# Reshaping an antibody's contacts with a TusA family sulfurtransferase

The surface covered by this antibody Fv comprised two helical stretches and nearby loops of a bacterial TusA family sulfurtransferase. It combined a cluster of arginines, a hydrophobic patch and an acidic edge. Every structure and binding effect described here was predicted by computation, and none was measured.

Target sequence: MSELPDAHVEWDAGRLGCGEVLVMLRSRMRRLAGGQVLKVTVRDLGAPEEMPAWCRMTRRRLLRADHPDYWIEQRQEP

Starting antibody: VH: EVQLVESGGGLVQPGGSLRLSCAASGFTISDGVIHWVRQAPGKGLEWVASILPDDGITYYADSVKGRFTISADTSKNTAYLQMNSLRAEDTAVYYCARGGLGRGLGAFDYWGQGTLVTVSS VL: DIQMTQSPSSLSASVGDRVTITCRASQSISNFLAWYQQKPGKAPKLLIYSASSLQSGVPSRFSGSRSGTDFTLTISSLQPEDFATYYCQQDYSVESYTFGQGTKVEIK

Predicted complex (target, then binder):
């Protein structure tokens, strides 16, 4: 059973590479209020390393990483 | 062409202040990360500060926390480094550099020419 | 902080030589390692990112590799324009990017 809340928005990035996905991810996360969760599917084999790094740099919490699926919580206010 | 141009360096006394500018062209700074890296004469590279302008997120090296402030004006596509309470050990060439949020997240793929800051009595 | 220990600090080599520079991280940094070239009076130039990925526009004689916490920059056949100082940099920690101390490559 999932121990995480359901995602508020889901995005299947299809066959996009990590570089392209990460650029788009900023725009998609901008639409979420603090605390809301995006589930994104990233199939690029670089994603297991790059998705957590992106979350650390942008101070978004990575709630669950289960490649190819990633659950990212939008940053609360600074 | 991606370009970064630093300005604002000069000679300043200890305890003084100086504001550096990093004017970007060929890309939009709100899409990426801007870093400041300094190099003391004859020494290696030292990261100083980073800003993610779209997010308003900033990071600072311990050596400059509380004294330096990185900021950005996205309407001018320019980042700034406000340096206060300057010390002799802050003497260096200051580079601004671009980092991406994609592959090579913290790798600095474009650098400016640098601007010299000299802190001397 | 993550320490990056670079070796050698300097070396002399002839055009055509194979040159190897190493960088060791004080902890695991996965593949978050970049290599830069810096010529006197110039800004650094990115050569390698993600340990082994060649930056666009960089000659194929440059390559990078990783074995655990040990990282290697190799120049397969040294050219006159390759005489410079080389730095490694970890980008695993966003709060404390750390560079190695540099390796100066000089003509024999």
């Amino acid at each position: 059973m999932s121990e995480l809340p359901d995602a508020h928005v889901e995005w299947d990035a299809g066959r996009l590479g990590c570089g392209e996905v990460l650029v788009m991810l900023r725009s998609r996360m901008r639409r979420l209020a603090g605390g809301q969760v995006l589930k994104v599917t990233v199939r690029d084999l670089g994603a297991p390393e790059e998705m957590p790094a992106w979350c650390r740099m942008t101070r978004r919490r990575l709630l669950r990483a289960d490649h190819p699926d990633y659950w990212i919580e939008q940053r609360q206010e600074p | 062409e991606v370009q970064l141009v630093e300005s604002g360096g000069g000679l300043v006394q200890p305890g003084g202040s100086l504001r550096l500018s990093c004017a970007a062209s060929g890309f939009t700074i709100s899409d990426g990360v801007i870093h400041w890296v300094r190099q003391a004469p004859g020494k290696g590279l030292e990261w100083v500060a980073s800003i993610l302008p779209d997010d308003g997120i900033t990071y600072y090296a311990d050596s400059v926390k509380g004294r330096f402030t990185i900021s950005a004006d996205t309407s001018k596509n320019t980042a700034y480094l406000q340096m206060n309470s300057l010390r002799a050990e802050d003497t260096a060439v200051y580079y601004c550099a671009r980092g991406g949020l994609g592959r090579g997240l913290g790798a600095f793929d474009y650098w400016g020419q640098g601007t010299l800051v000299t802190v001397s009595s | 902080d993550i320490q990056m220990t670079q070796s050698p600090s300097s070396l002399s080599a002839s055009v055509g030589d194979r040159v190897t520079i190493t960088c060791r991280a004080s902890q695991s940094i996965s593949n978050f390692l970049a290599w830069y070239q810096q010529k006197p009076g110039k800004a650094p130039k990115l050569l390698i990112y993600s340990a082994s990925s060649l930056q666009s526009g960089v000659p194929s004689r440059f390559s990078g590799s990783r074995s655990g916490t040990d990282f290697t920059l190799t120049i397969s056949s040294l050219q006159p324009e390759d005489f410079a100082t080389y730095y490694c940099q970890q980008d695993y920690s966003v709060e404390s990017y750390t560079f190695g101390q540099g390796t100066k490559v000089e003509i024999k």

Residues are numbered sequentially along each chain, without an antibody numbering scheme. At the start, heavy-chain loop CDR-H2 faced the target's Arg26, Arg30, Arg59, Arg60 and Arg75. Both chains touched the target's Ala53 and Met57, while light-chain CDR-L1 met its Glu49. Each design was built on, and compared with, the best one so far, called the incumbent.

## Around the target's Ala53 and Met57

Light-chain Val94Pro, in CDR-L3, was predicted to bind better than the starting antibody and became the incumbent. Valine and proline both packed against the target's Met57, so the contacts did not explain the gain. Proline restricts the backbone and may have held the loop in a suitable shape.

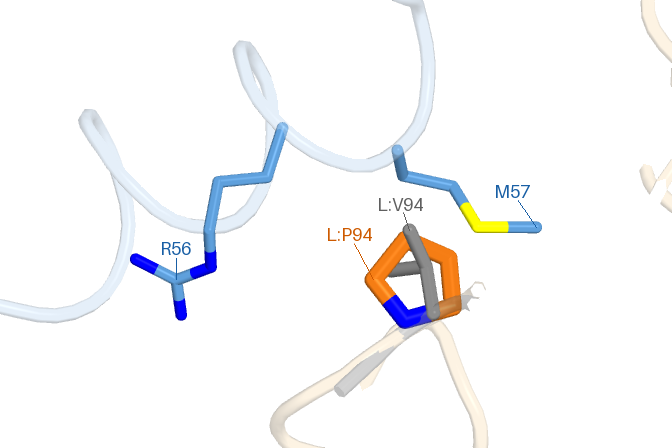
Light-chain Val94Pro beside target Arg56 and Met57, with the old side chain gray, the new one orange and target residues blue. Throughout, dashed lines are the polar contacts of just the one model drawn; the text goes by what most predictions agree on, which may be fewer bonds.

With heavy-chain Gly32Trp + Leu105Phe, predicted affinity was far lower, and the pair was dropped. Gly32 in CDR-H1 had only grazed the target's Arg26, while Leu105 in CDR-H3 had rested on its Ala53 and Trp54. The new design could not be placed reliably on the target. Either aromatic ring might have been too bulky, but their effects could not be separated.

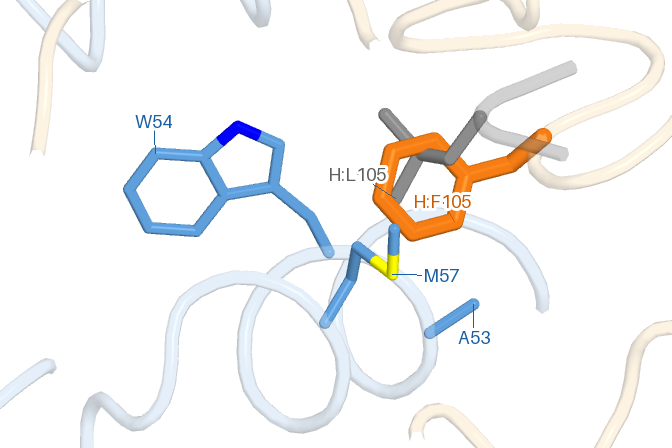
Heavy-chain Leu105Phe near target Ala53, Trp54 and Met57.

## CDR-H2 and the surrounding loops

Heavy-chain Asp55Glu + light-chain Asn31Ser outperformed the incumbent in silico, and both substitutions were carried forward. Asp55 had formed salt bridges with the target's Arg26 and Arg60. Glu55 paired with Arg60 and Arg75 instead, keeping the backbone hydrogen bond to Arg75. Light-chain residue 31 barely reached the target's Glu49 in either form. Glutamate's longer reach offered a plausible explanation, although neither substitution was tested alone.

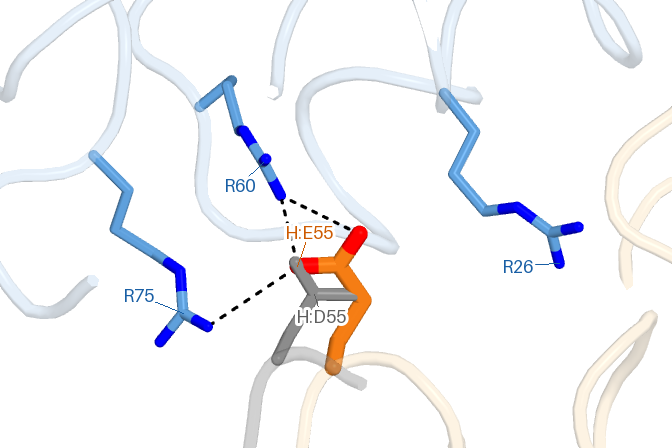
Heavy-chain Asp55Glu among target Arg26, Arg60 and Arg75.

Heavy-chain Leu52Tyr was predicted to be severely damaging and was not kept. The CDR-H2 leucine had lain against the target's Met57 and Thr58, whereas the tyrosine design gave no trustworthy complex. This suggested a space suited to a compact aliphatic group, with little room for a long, rigid ring.

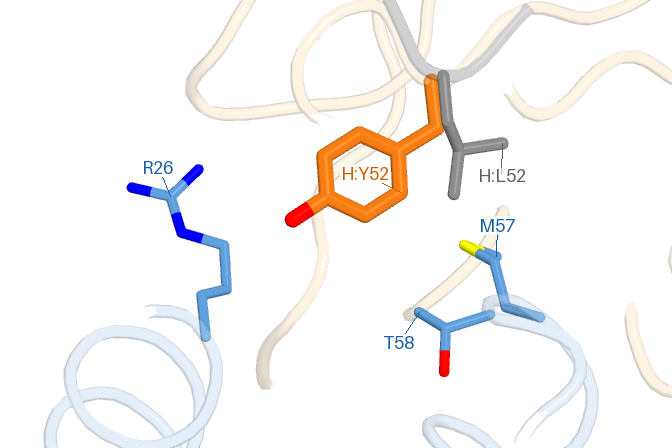
Heavy-chain Leu52Tyr with target Arg26, Met57 and Thr58.

Light-chain Ser31Gly + Tyr92Gly was predicted to bind more weakly, so the incumbent stayed. Residue 31 remained marginal to the target's Glu49. In CDR-L3, residue 92 kept its backbone hydrogen bond to the target's Arg56 but no longer packed on it. Across the interface, heavy-chain Asp31 gained a backbone hydrogen bond to Arg26, while heavy-chain Asp54 stopped packing there. The missing side chains or the flexibility of two new glycines could have been responsible.

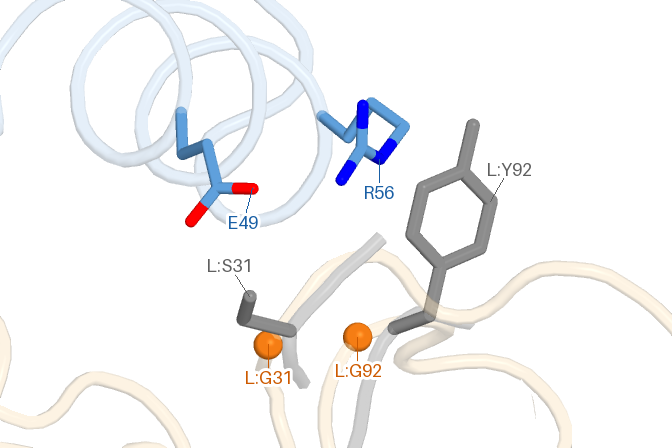
Light-chain Ser31Gly + Tyr92Gly near target Glu49 and Arg56.

Heavy-chain Tyr59His underperformed by a wide margin in silico and was discarded. The CDR-H2 tyrosine had hydrogen-bonded to the backbone of the target's Arg56 and Met57, and had both packed on and hydrogen-bonded to Arg59. Histidine retained all of this except the bond to Arg56. Its shorter reach may have mattered, though that modest change did not fully explain so large a predicted loss.

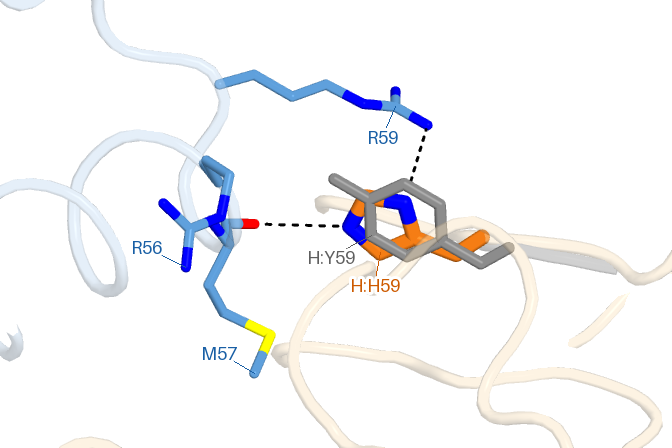
Heavy-chain Tyr59His beside target Arg56, Met57 and Arg59.

Heavy-chain Asp31Lys + Glu55Ile was predicted to bind much worse and was set aside. In the incumbent, Asp31 of CDR-H1 formed a salt bridge with the target's Arg26, and Glu55 did so with Arg60 and Arg75. No dependable binding arrangement emerged for the new design. Removing both acids and adding a positive charge probably suited this basic surface poorly.

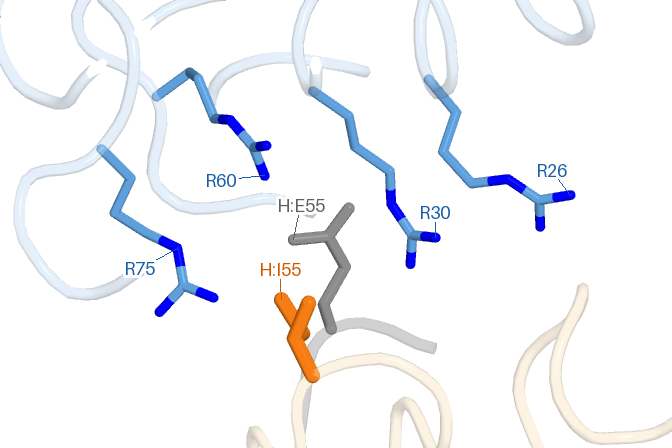
Heavy-chain Glu55Ile, laid onto the earlier design's pose, with target Arg26, Arg30, Arg60 and Arg75.

For heavy-chain Asp31Asn + Glu55Ser, predicted affinity was far below the incumbent's, and both acids stayed. The placement of this design was also uncertain. Asparagine and serine can hydrogen-bond but cannot form salt bridges to the target's arginines. Together, the two designs suggested that negative charge mattered at one or both positions, and that polarity alone was insufficient.

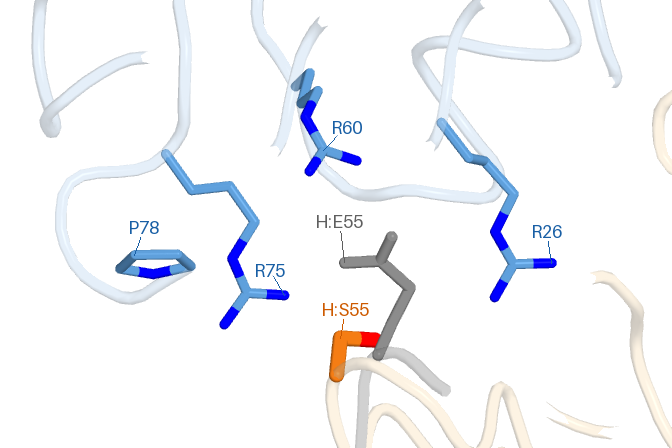
Heavy-chain Glu55Ser near target Arg26, Arg60 and Arg75.

Heavy-chain Ile57Val + light-chain Pro94Val was predicted to bind far more weakly and was not adopted. Ile57 in CDR-H2 had nestled against the target's Thr58, Arg59 and Arg75, and Pro94 against its Met57. The model offered no convincing complex for the pair. Reversing the earlier proline substitution probably contributed, and shortening the isoleucine may have loosened its packing, but their shares remained unknown.

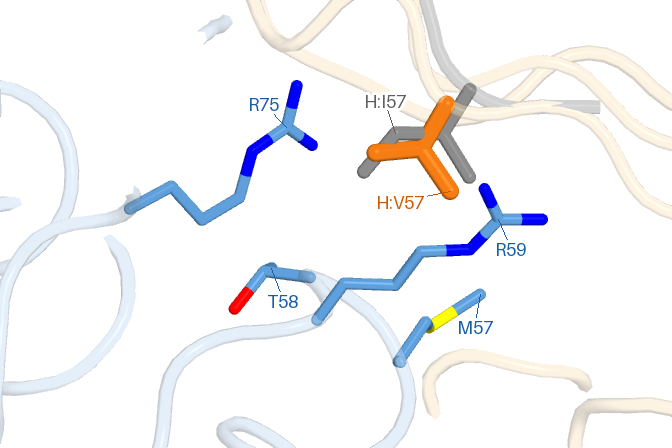
Heavy-chain Ile57Val with target Met57, Thr58, Arg59 and Arg75.

## CDR-H3 and the light-chain rim

Heavy-chain Gly102Ser + light-chain Asp91Gly was predicted to bind much more tightly and became the incumbent. Gly102 in CDR-H3 had only brushed the target's Leu22 and Glu50, whereas serine packed on Leu22 and Val23. Residue 91, in CDR-L3, made no lasting target contact before or after.

Other residues shifted too. Heavy-chain Leu105 reached the target's Leu22, while light-chain Ser30 packed on Glu49 and Ser31 made a backbone hydrogen bond to it. Heavy-chain Leu52 lost touch with Met57, and Tyr59 lost its hydrogen bond to Arg59. Serine may have filled a small gap, or removing the aspartate may have let the loops settle differently. Neither substitution could be credited alone.

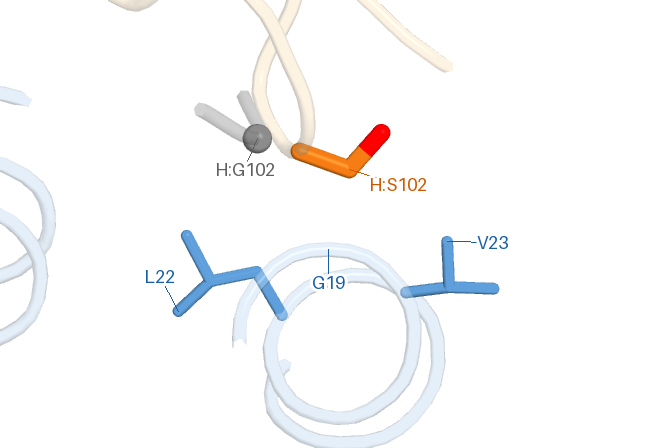
Heavy-chain Gly102Ser beside target Gly19, Leu22 and Val23.

Heavy-chain Leu105Tyr was predicted to be highly damaging, and leucine was retained. Leucine had packed on the target's Leu22, Ala53, Trp54 and Met57. Tyrosine exchanged Met57 for Glu50, and heavy-chain Ser102 lost Val23. Heavy-chain Leu52 regained Met57 and Tyr59 regained its bond to Arg59, evidently without compensating. As the earlier phenylalanine design had hinted, this hydrophobic patch seemed to fit a branched aliphatic side chain better than a ring.

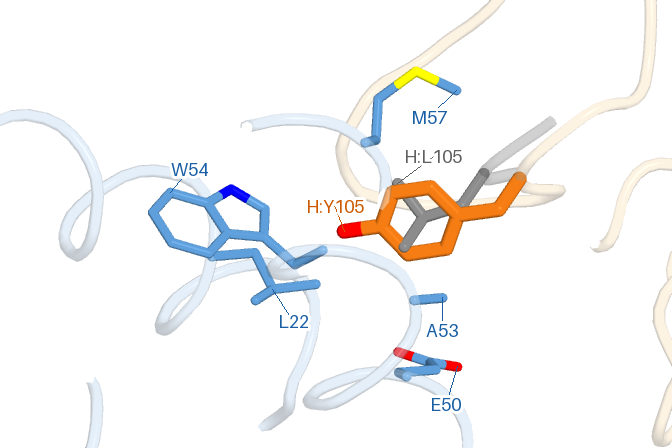
Heavy-chain Leu105Tyr with target Leu22, Glu50, Ala53, Trp54 and Met57.

Light-chain Ser30Thr + Tyr92Leu left predicted affinity about the same and did not replace the incumbent. Threonine packed on the target's Glu49 as serine had. Leu92 kept the backbone hydrogen bond to Arg56 but lost the packing, and heavy-chain Tyr59 recovered its bond to Arg59. Since glycine and leucine both gave up that packing, its loss alone seemed unlikely to explain the earlier glycine pair's result.

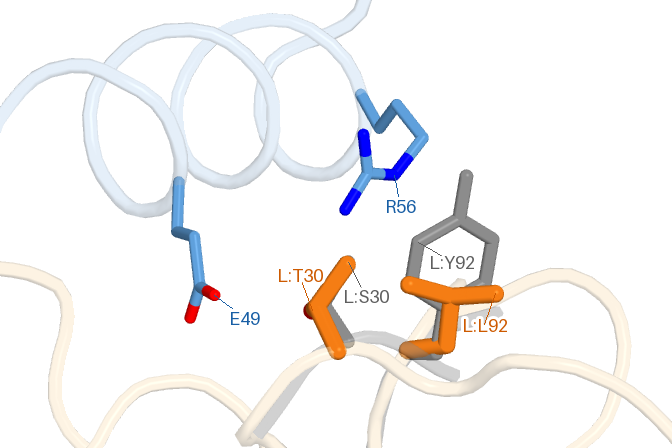
Light-chain Ser30Thr + Tyr92Leu near target Glu49 and Arg56.

Light-chain Phe32Ile was predicted to be tolerated, with no clear gain, so phenylalanine stayed. The CDR-L1 ring had rested on the target's Glu49 and Ala53, while isoleucine only skimmed these residues and Arg56. Close packing at this spot apparently contributed little.

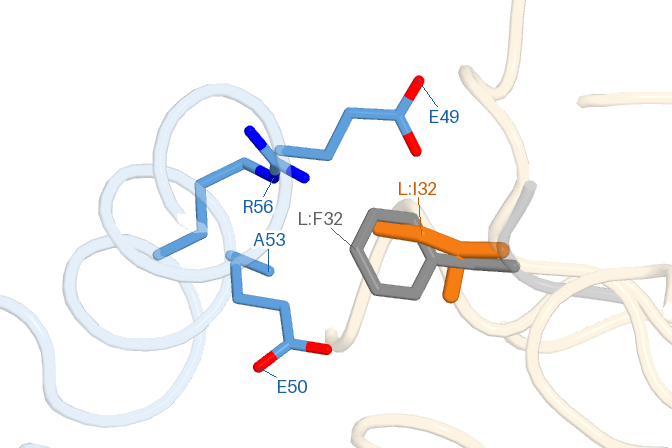
Light-chain Phe32Ile with target Glu49, Glu50, Ala53 and Arg56.

## Along the target's helix from Gly19 to Arg30

Heavy-chain Ser102Leu was predicted to bind worse and was not carried forward. Serine had packed on the target's Leu22 and Val23. Leucine kept Val23 but left Leu22 for Gly19, where it packed and formed a hydrogen bond between backbones. Heavy-chain Tyr59 also bonded to Arg59, and light-chain Phe32 touched Glu50. The added contacts brought no predicted benefit, perhaps because the larger side chain displaced the loop from Leu22.

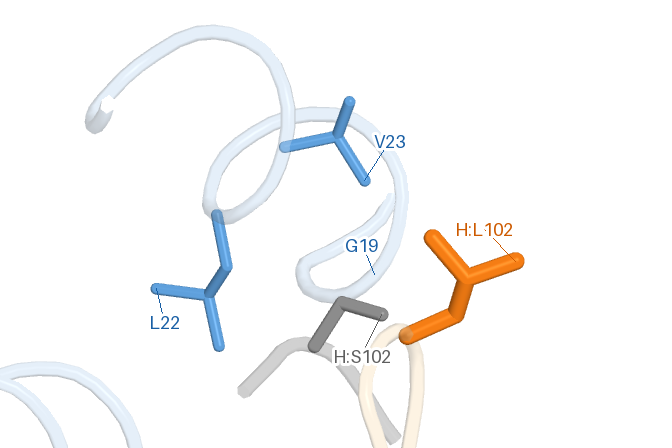
Heavy-chain Ser102Leu against target Gly19, Leu22 and Val23.

Heavy-chain Asp54Phe + Tyr59Gln underperformed in silico, leaving the incumbent in place. Phe54 packed on the target's Arg26 and Arg30 but could not reproduce the aspartate's salt bridges to them. Gln59 lost the hydrogen bonds to the Arg56 and Met57 backbone and scarcely met Arg59. Heavy-chain Asp31 also lost its salt bridge to Arg26, while Glu55 switched from Arg75 to Arg26. Either substitution could have caused the decline. It was milder than with Tyr59His, albeit on a different incumbent, so lost hydrogen bonds alone did not predict the size of an effect.

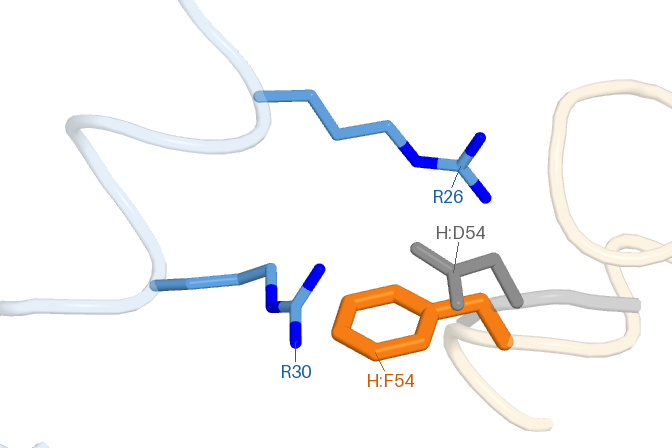
Heavy-chain Asp54Phe beside target Arg26 and Arg30.

Heavy-chain Ser102Ala was predicted to bind about as well as the incumbent, which was retained. Alanine packed on the target's Leu22 and Val23 just as serine had. Alongside the leucine result, this suggested that small size mattered more than the hydroxyl group.

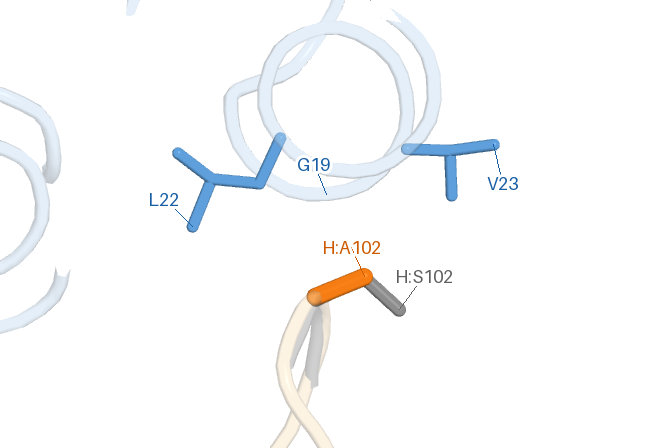
Heavy-chain Ser102Ala near target Gly19, Leu22 and Val23.

## What the target wants from a binder

The best design overall carried heavy-chain Asp55Glu + Gly102Ser and light-chain Asn31Ser + Asp91Gly + Val94Pro. It was predicted to bind far better than the starting antibody, with a confidently modelled interface.

Final antibody: VH: EVQLVESGGGLVQPGGSLRLSCAASGFTISDGVIHWVRQAPGKGLEWVASILPDEGITYYADSVKGRFTISADTSKNTAYLQMNSLRAEDTAVYYCARGGLSRGLGAFDYWGQGTLVTVSS VL: DIQMTQSPSSLSASVGDRVTITCRASQSISSFLAWYQQKPGKAPKLLIYSASSLQSGVPSRFSGSRSGTDFTLTISSLQPEDFATYYCQQGYSPESYTFGQGTKVEIK

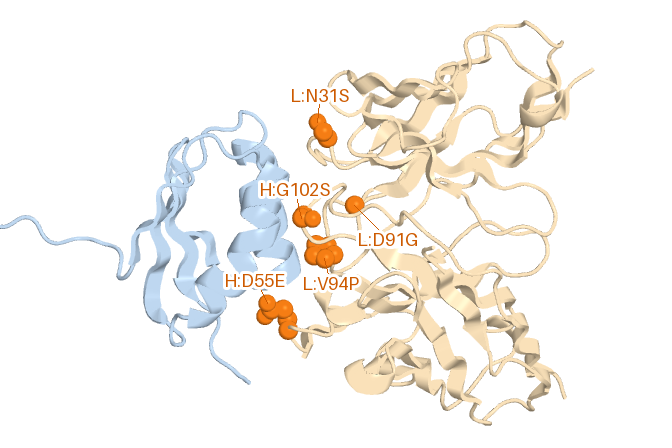
The whole final complex, with the target pale blue, the antibody pale orange and side chains that differ from the start as orange spheres.

The predictions favored acids at heavy-chain 31, 54 and 55, facing the target's Arg26, Arg30, Arg60 and Arg75, although all were tested only in paired substitutions. They favored leucines at heavy-chain 52 and 105, against Thr58 and the patch of Leu22, Ala53, Trp54 and Met57. Heavy-chain Tyr59 suited the backbone of Arg56 and Met57, and serine or alanine at heavy-chain 102 suited Leu22 and Val23. Proline was preferred at light-chain 94, with less direct support for heavy-chain Ile57 and light-chain Gly91. Light-chain 30, 32 and 92 appeared more forgiving.

The changes to avoid, according to the predictions, were aromatic rings in place of either leucine, a bulky residue at heavy-chain 102, replacement of heavy-chain Tyr59, paired glycines at light-chain 31 and 92, and removal of the negative charge facing the target's arginines.